# Antibody Fv replacements against a Cupriavidus RNA-binding protein

The target was an RNA-binding protein from Cupriavidus: MSILLLGNLDAAATDEEIGSFLVKYGLPQYTSIEHVAGDGTRPAVRLTFDTLDDDTLEKLRERIHDMFWRGHKISALVLRERFN

The starting Fv, numbered sequentially along each chain, was: VH: EVQLQESGPSLVKPSQTLSLTCSVTGDSIASGIWSWIRKFPGNKLEYMGYIYYNGRIYYHPSLKSRISITRDTSKNQYYLQLNSVTTEDTATYYCASEDEDVWGAGTTVTVSS VL: DIVLTQSPATLSVTPGDSVSLSCRASQSVKMYLHWYQQKSHESPRLLIKYQFFFLSGIPSRFSGSGSGTDFTLSINSVETEDFGMYFCQQEYNDALTFGGGTKLEIK

The predicted pose of the binder on its target:
Amino acid sequence: MSILLLGNLDAAATDEEIGSFLVKYGLPQYTSIEHVAGDGTRPAVRLTFDTLDDDTLEKLRERIHDMFWRGHKISALVLRERFN
Amino acid sequence: EVQLQESGPSLVKPSQTLSLTCSVTGDSIASGIWSWIRKFPGNKLEYMGYIYYNGRIYYHPSLKSRISITRDTSKNQYYLQLNSVTTEDTATYYCASEDEDVWGAGTTVTVSS
Amino acid sequence: DIVLTQSPATLSVTPGDSVSLSCRASQSVKMYLHWYQQKSHESPRLLIKYQFFFLSGIPSRFSGSGSGTDFTLSINSVETEDFGMYFCQQEYNDALTFGGGTKLEIK
Repeated sequence: MSILLLGNLDAAATDEEIGSFLVKYGLPQYTSIEHVAGDGTRPAVRLTFDTLDDDTLEKLRERIHDMFWRGHKISALVLRERFN
Repeated sequence: EVQLQESGPSLVKPSQTLSLTCSVTGDSIASGIWSWIRKFPGNKLEYMGYIYYNGRIYYHPSLKSRISITRDTSKNQYYLQLNSVTTEDTATYYCASEDEDVWGAGTTVTVSS
Repeated sequence: DIVLTQSPATLSVTPGDSVSLSCRASQSVKMYLHWYQQKSHESPRLLIKYQFFFLSGIPSRFSGSGSGTDFTLSINSVETEDFGMYFCQQEYNDALTFGGGTKLEIK
């Protein structure tokens, strides 16, 4: 199980569109998605992938980090368990 | 809704042990990561250590010989002990939830004879 | 320990000015760097994690940029409520450290 934090999304992007975007670039379908936007003006999502470990997700993250999608430069980070 | 509150003495003599309590409401300390941080005169901040939901503990290497962090999940409290304090340990001490990004109000501790 | 060096130590500005606060790490922390604000008589408040994750209620005039060793907190059109201390903090390794801080004050 691993977690991807994905930010700088188009506010109009749906959960389905986000999932399809990631699959297009070689990530599996997410297991769950949680929206973690402050006041909703700078949307971010936390995506859980039950089928991936952190090392594998890090390689896949590199495919999409800093990519433009729907007019926004996407930020992507693997949320690591802090201490192992 | 998570709230943290520090409590303990405001004055401790050199060579004594500083003991502080963090009382948590609105969430269980049996989940998440719970930390102690201090702010020195002059506005320097230092992470002291953390206790995890599973009971694992991390201590900052500079404090490892003097610090102890423990918890009582039945009281929803976790604790800081800092042994052999000196005047250099005078600071405002904060407890914080790392998962919720919430800090207590802080408690100022002066180490003085 | 990973040392975070913040500059300038003090930044005096007029409300409405745009400012940039620097944080430099002694080694790469990748994107595992955060920004805190602390106003007088308040606890530190986390503003931004990882340069792109904003906490609830953080005004859009705040932004973070950088990766590796050089990071910037930018505030477009400073408001009077923004004056106070700003700290960077790294989460790259277990020995979490803070920068020395930048004081943002009214000119």

All structures and binding outcomes here are computer predictions, not measurements.

## Round 1: light Y50I

Light Y50, in CDR-L2, rested against the target's L5, L77 and L79. With isoleucine there, the modelled interaction got weaker, and the starting Fv remained the working design. The variant could not be placed reliably. A short, branched side chain probably could not span three leucines as the ring had.

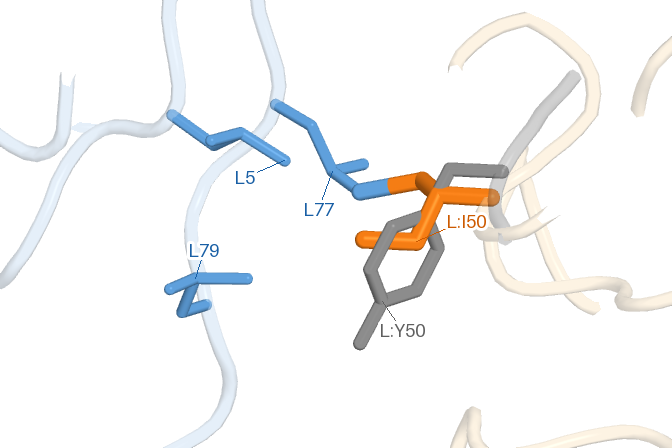
Light Y50I beside target L5, L77 and L79, with the old side chain gray, the new one orange and target residues blue. The close-ups each come from a single predicted structure, whose polar contacts are dashed; the text counts only contacts that most of the models share.

## Round 2: light F52Y

Light F52, also in CDR-L2, lay across target strand residues L5, G7, S75 and L77. Tyrosine was predicted to impair binding and was dropped. No dependable pose emerged, but the only addition was a hydroxyl, which may have lacked room or a hydrogen-bonding partner.

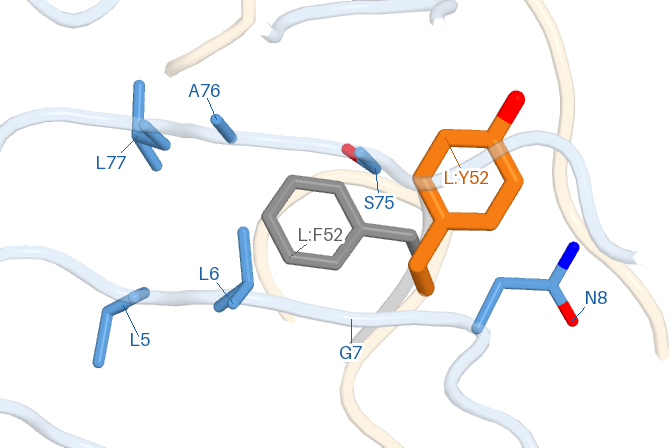
Light F52Y with target L5, G7, S75 and L77.

## Round 3: heavy Y50D and light Y32N, F53Y, S56T

Light Y32, in CDR-L1, contacted target L77 and R80 and hydrogen-bonded to the V78 backbone. Light F53 met L5, V36 and A44, while heavy Y50 only grazed R82 and light S56 grazed G38.

The combination was inferior by the score and was discarded. Its placement was uncertain. Losing the light Y32 ring was a plausible cause, though any of the four replacements could have contributed.

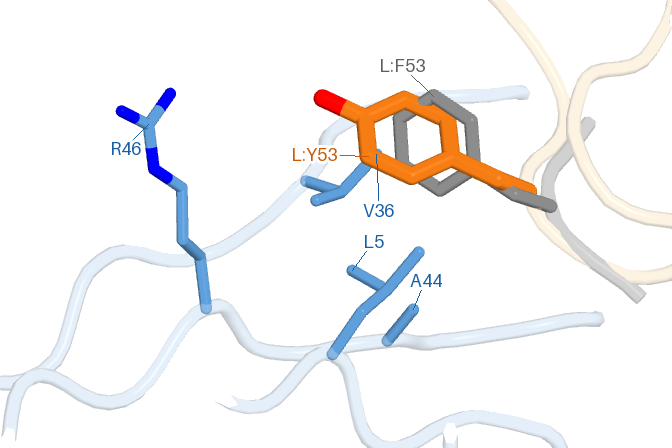
Light F53Y near target L5, V36 and A44.

## Round 4: light F53I

This time light F53, the CDR-L2 ring touching target L5, V36 and A44, was replaced alone. The modelled interaction got stronger, and the variant became the working design.

I53 retained only the L5 contact, so the contacts did not explain the gain. Perhaps a smaller hydrophobic side chain let the rest of the loop settle more comfortably.

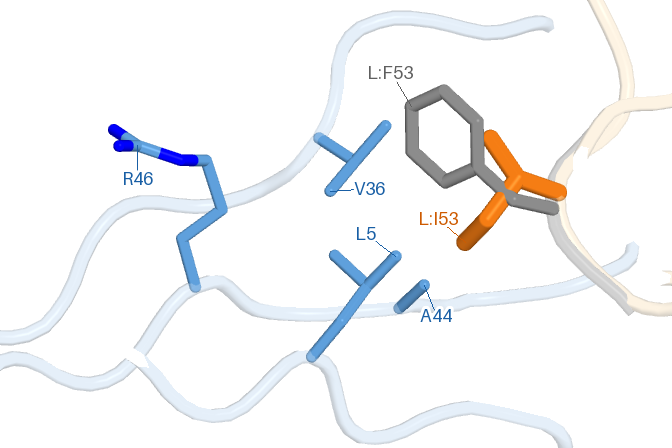
Light F53I near target L5, V36 and A44.

## Round 5: heavy R56K, I57T, D99T and light M31G

Light M31, in CDR-L1, leaned on target H65. Heavy R56 brushed F83 and N84, and heavy I57 and D99 had no lasting contact.

The set was predicted to impair binding and was not kept. None of the new heavy residues engaged the target steadily, and light G31 merely skimmed L77. Glycine removes the side chain and loosens the backbone, either of which might have mattered, but its effect was not isolated.

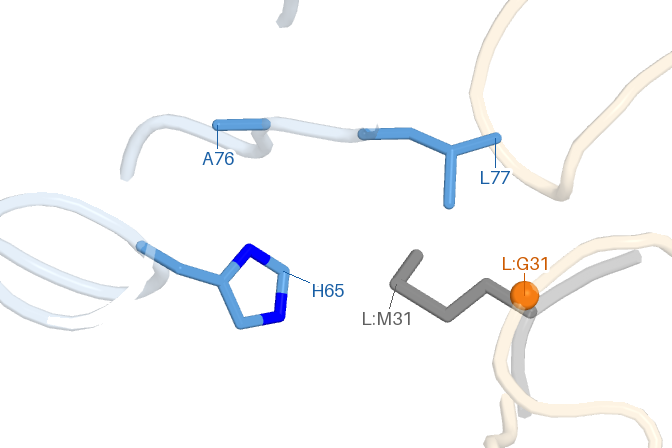
Light M31G with target H65, A76 and L77.

## Round 6: heavy R56K, I57T and light M31D, I53F

Light M31 contacted target H65, and light I53 contacted L5. In CDR-H2, heavy R56 lightly touched F83 and N84, and I57 made no steady contact.

By the score this variant was inferior, so the working design stood. Yet it made new contacts: heavy K56 and T57 hydrogen-bonded with N84, heavy Y52 met F83, light D31 met L77, and light F53 reached L5 and V36. Undoing round 4 and putting a charge against a leucine may have outweighed those additions.

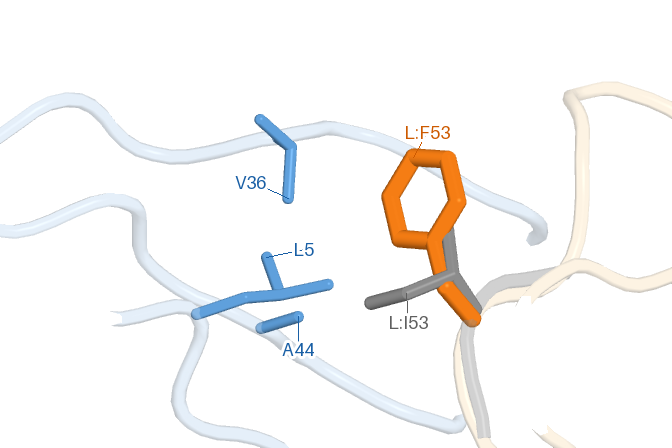
Light I53F with target L5, V36 and A44.

## Round 7: heavy Y52Q and light F52L, F54W, L96Y

Light F52 covered target L5, G7, S75 and L77, light F54 lay against R42, and light L96 against R82. Heavy Y52 had glancing contact with R82, F83 and N84.

The modelled interaction got much weaker, and the set was rejected. There was no trustworthy pose to inspect. Leucine may have covered the strands poorly, or the larger rings may have crowded the two arginines.

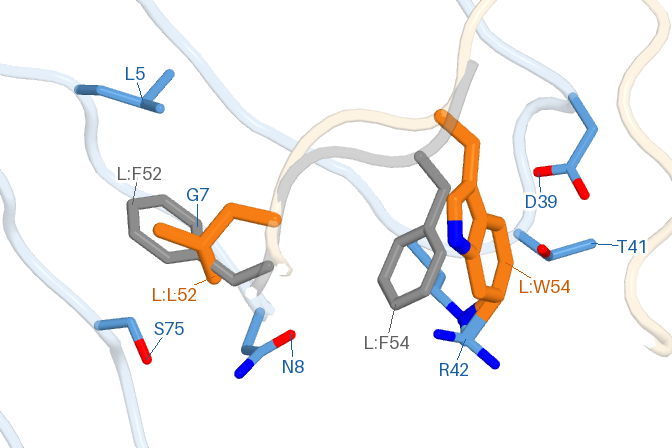
Light F52L and F54W with target L5, G7, R42 and S75.

## Round 8: light Y32L, F54H, S56K, Y92I

Light Y32 contacted target L77 and R80 and hydrogen-bonded to R80 and the V78 backbone. Light Y92, in CDR-L3, bonded to R80 through its own backbone. Light F54 rested on R42, and S56 brushed G38.

Together the replacements were predicted to impair binding severely, and none was retained. The binding geometry was unresolved. Leucine could not supply the hydroxyl of Y32, and lysine added positive charge near R42, both possible liabilities.

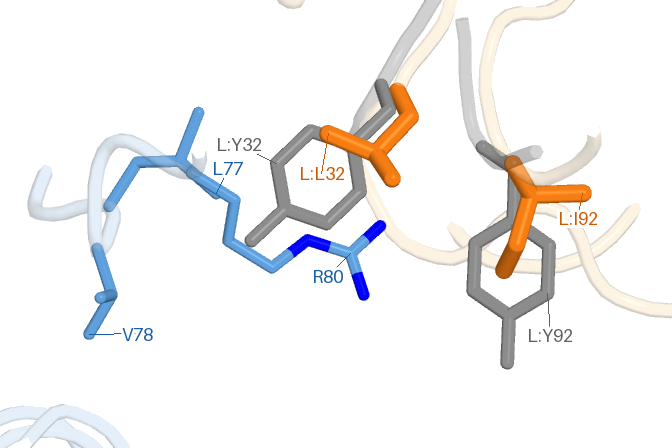
Light Y32L and Y92I, laid onto the earlier design's pose, with target L77, V78 and R80.

## Round 9: light F54D, S56E, E91L, D94A

Light E91, in CDR-L3, lay along target R82 and formed a salt bridge with it. Light F54 contacted R42, S56 skimmed G38, and D94 skimmed R82 and F83.

This variant was far inferior by the score and was set aside. The model found no convincing arrangement. Leucine could not preserve the salt bridge, and the new acids might have been repelled by target D39 despite the nearby R42.

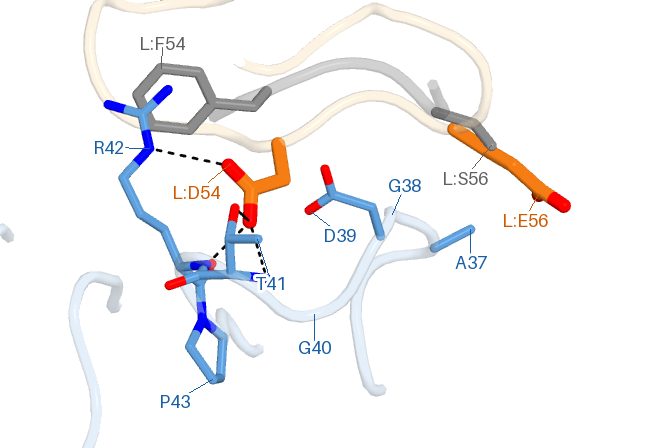
Light F54D and S56E beside target G38, D39 and R42.

## Round 10: heavy R56K

Heavy R56 sat at the edge of the interface, just reaching target F83 and N84. Predicted binding was essentially unchanged with lysine, and arginine stayed.

K56 kept the same faint contacts and positive charge. This suggested that the replacement had not, by itself, caused the losses in rounds 5 and 6.

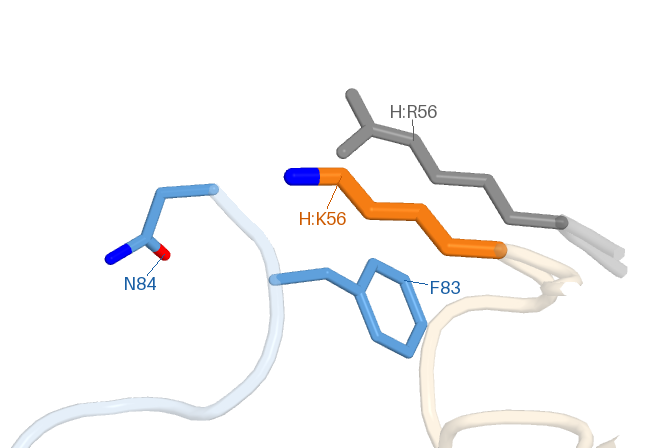
Heavy R56K near target F83 and N84.

## Round 11: heavy Y58N

Heavy Y58, in CDR-H2, had no persistent contact with the target. The modelled interaction stayed about the same with asparagine, which was not adopted.

N58 was similarly unengaged, so the ring appeared dispensable. Heavy Y52 gained a hydrogen bond to the R82 backbone without evident benefit.

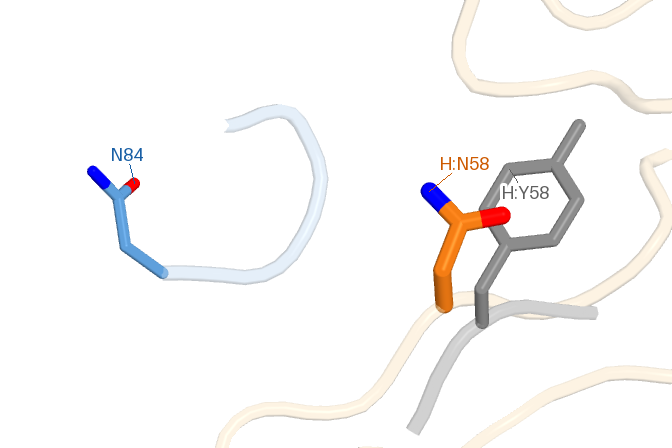
Heavy Y58N with target N84.

## Round 12: heavy Y58I and light M31W, Y92H, D94A

Light M31 touched target H65, the light Y92 backbone bonded to R80, and light D94 grazed R82 and F83. Heavy Y58 had no stable partner.

The modelled interaction weakened sharply, leaving the working design in place. No pose was credible enough to interpret. Since heavy position 58 had tolerated asparagine, the light replacements were likelier suspects, perhaps through the bulk of W31 or an altered CDR-L3.

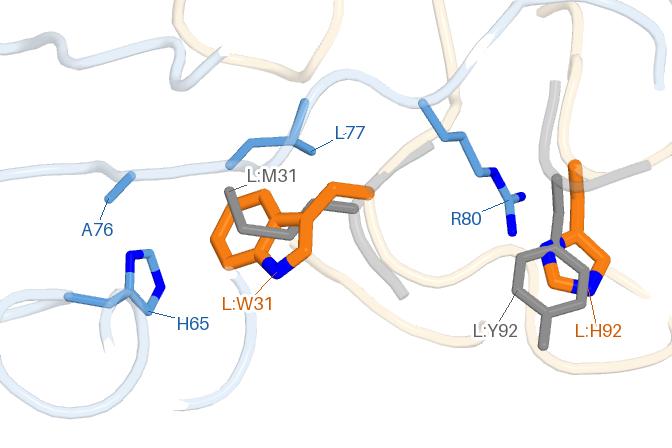
Light M31W and Y92H with target H65, L77 and R80.

## Round 13: light F52A

The light F52 ring spanned target L5, G7, S75 and L77. Alanine was predicted to impair binding greatly and was rejected.

The complex had no well-defined pose. A methyl group would leave most of this patch uncovered, including the space over G7. Together with round 2, this pointed to a need for a large, nonpolar ring.

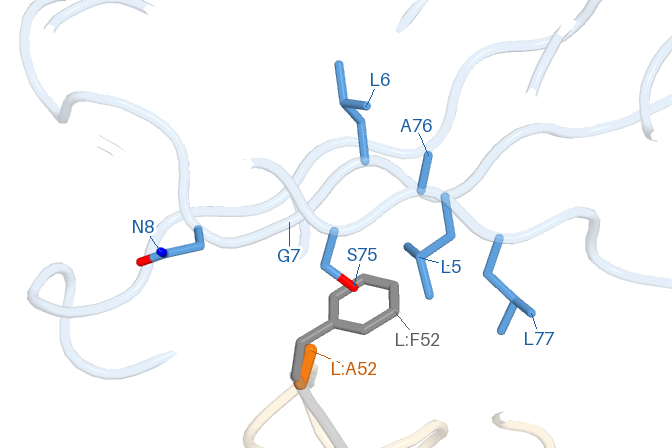
Light F52A with target L5, G7, S75 and L77.

## Round 14: heavy R56K, I57T and light K30R, I53F

Light I53 contacted target L5, and heavy R56 brushed F83 and N84. Neither heavy I57 nor light K30 touched the target consistently.

The result was much inferior by the score and went no further. It could not be positioned with confidence. Restoring F53 reversed an earlier gain, but the available contacts did not explain so large a loss.

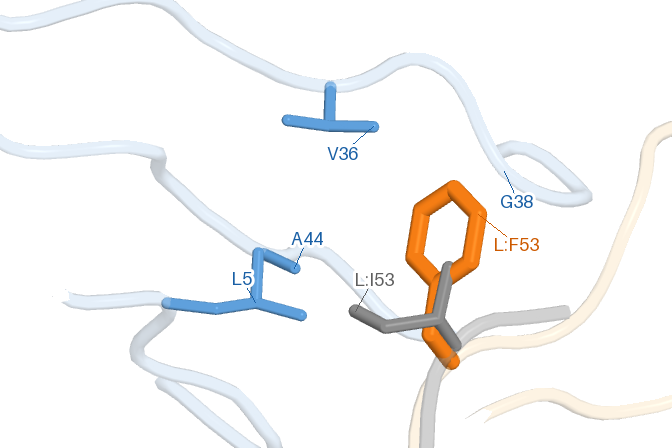
Light I53F near target L5, V36 and A44.

## Round 15: light F54Y, L55Q, N93S, D94A

Light F54 lay against target R42, and light D94 just reached R82 and F83. Light L55 and N93 had no regular contacts.

These replacements were predicted to improve binding, and all four entered the working design. Y54 contacted D39 as well as R42, Q55 grazed G38 and D39, and neither S93 nor A94 engaged steadily. More polar side chains may have suited that charged target loop, although no single replacement could be credited. D94A had also appeared in two rejected sets, showing how little a group's result says about each member.

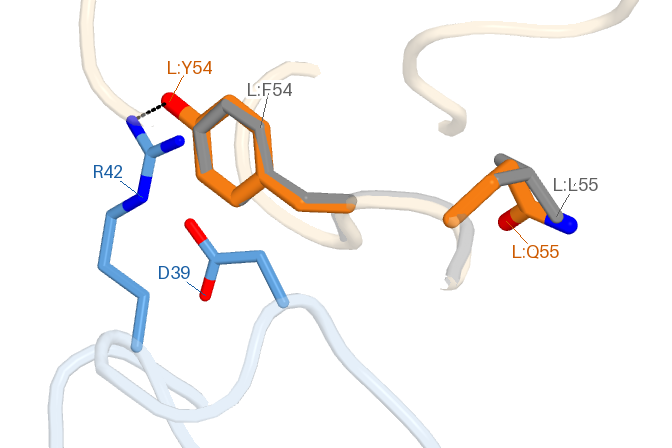
Light F54Y and L55Q beside target D39 and R42.

## Round 16: light Y32Q

Light Y32 rested on target L77 and R80 and hydrogen-bonded to the V78 backbone. With glutamine, the modelled interaction got weaker, so tyrosine stayed.

Q32 held only the L77 contact. Elsewhere, light F52 lost A76, light Y54 lost D39, and light Y92 lost its backbone bond to R80. The rigid ring and its hydroxyl seemed to help seat the wider interface, consistent with the losses in the sets containing Y32N and Y32L.

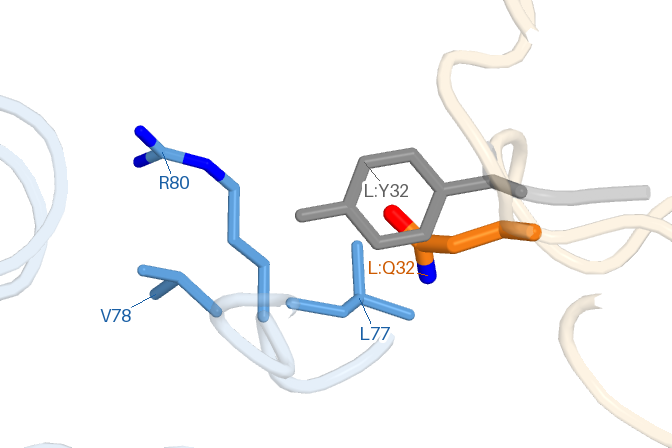
Light Y32Q with target L77, V78 and R80.

## Round 17: heavy N54D

Heavy N54, in CDR-H2, had no sustained contact with the target. The aspartate variant was superior by the score and became the working design.

D54 made no steady contact either. However, heavy Y50 gained a hydrogen bond to R82, and light Y92 exchanged its bond to R80 for a backbone-to-backbone bond with F83. Light K30 also came close to the like-charged R80. The benefit looked indirect, possibly because added negative charge favored a different placement of the target's arginine-bearing tail.

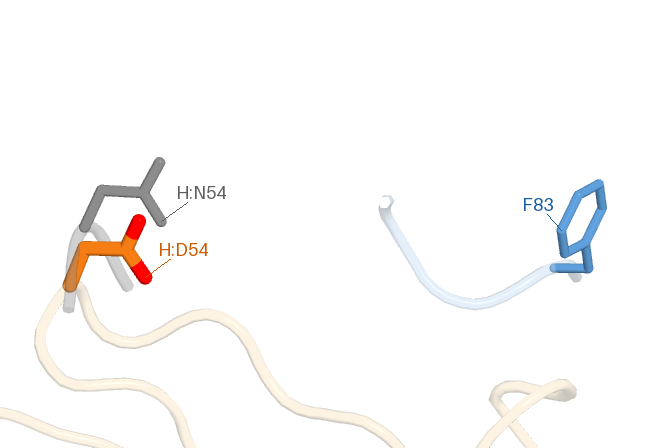
Heavy N54D with target F83.

## Round 18: heavy E98L

Heavy E98, in CDR-H3, formed a salt bridge with target R82. Leucine was predicted to impair binding and was not carried forward.

L98 still touched R82, and heavy D99 took up a salt bridge with it. Heavy Y52 bonded to the F83 backbone and heavy R56 to N84, while light K30 moved away from R80. However, heavy Y50 lost its hydrogen bond to R82, and light E91 lost its packing against that arginine. The substitute contacts apparently did not make up for the original arrangement.

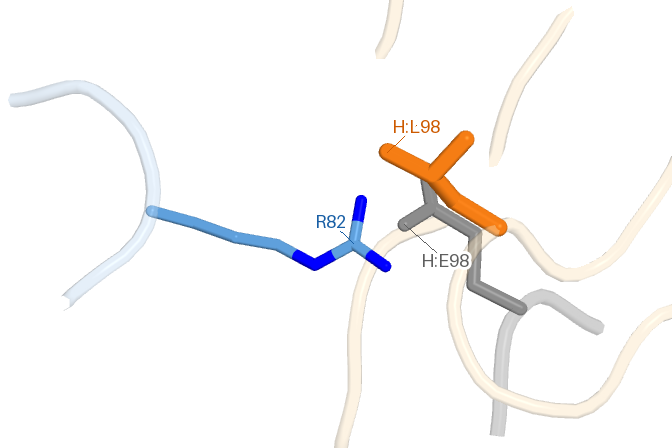
Heavy E98L beside target R82.

## The best design and what the target wants

The best design came from round 17 and carried heavy N54D with light F53I, F54Y, L55Q, N93S and D94A. It was far superior to the start by the score, with a moderately confident predicted interface.

Its sequence was: VH: EVQLQESGPSLVKPSQTLSLTCSVTGDSIASGIWSWIRKFPGNKLEYMGYIYYDGRIYYHPSLKSRISITRDTSKNQYYLQLNSVTTEDTATYYCASEDEDVWGAGTTVTVSS VL: DIVLTQSPATLSVTPGDSVSLSCRASQSVKMYLHWYQQKSHESPRLLIKYQFIYQSGIPSRFSGSGSGTDFTLSINSVETEDFGMYFCQQEYSAALTFGGGTKLEIK

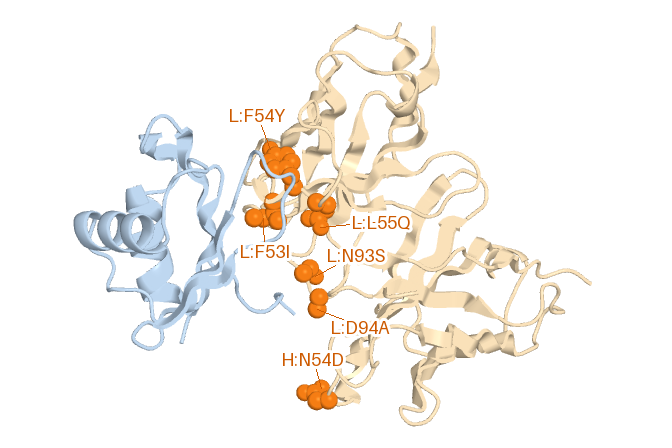
The whole final complex, with the target pale blue, the binder pale orange and side chains that differ from the start as orange spheres.

The predictions favored aromatic cover for the target's hydrophobic strands: light F52 over L5, G7, S75 and L77, light Y50 across L5, L77 and L79, and light Y32 against L77 and R80 with a hydrogen bond to the V78 backbone. Beside those rings, isoleucine was preferred to phenylalanine at light 53.

Around target R82, they favored the acids heavy E98 and light E91, supported by heavy Y50 and light L96, with aspartate at heavy 54 helping indirectly. The backbones of light Y92 and A94 held F83. Light Y54 against D39 and R42, and light M31 against H65 and L77, belonged to the best design but were never tested singly.

The predictions argued against shrinking the rings at light 32, 50 and 52, adding a hydroxyl to light F52, or trading the heavy E98 salt bridge for hydrophobic contact. Extra contacts at the rim did not reliably improve predicted binding.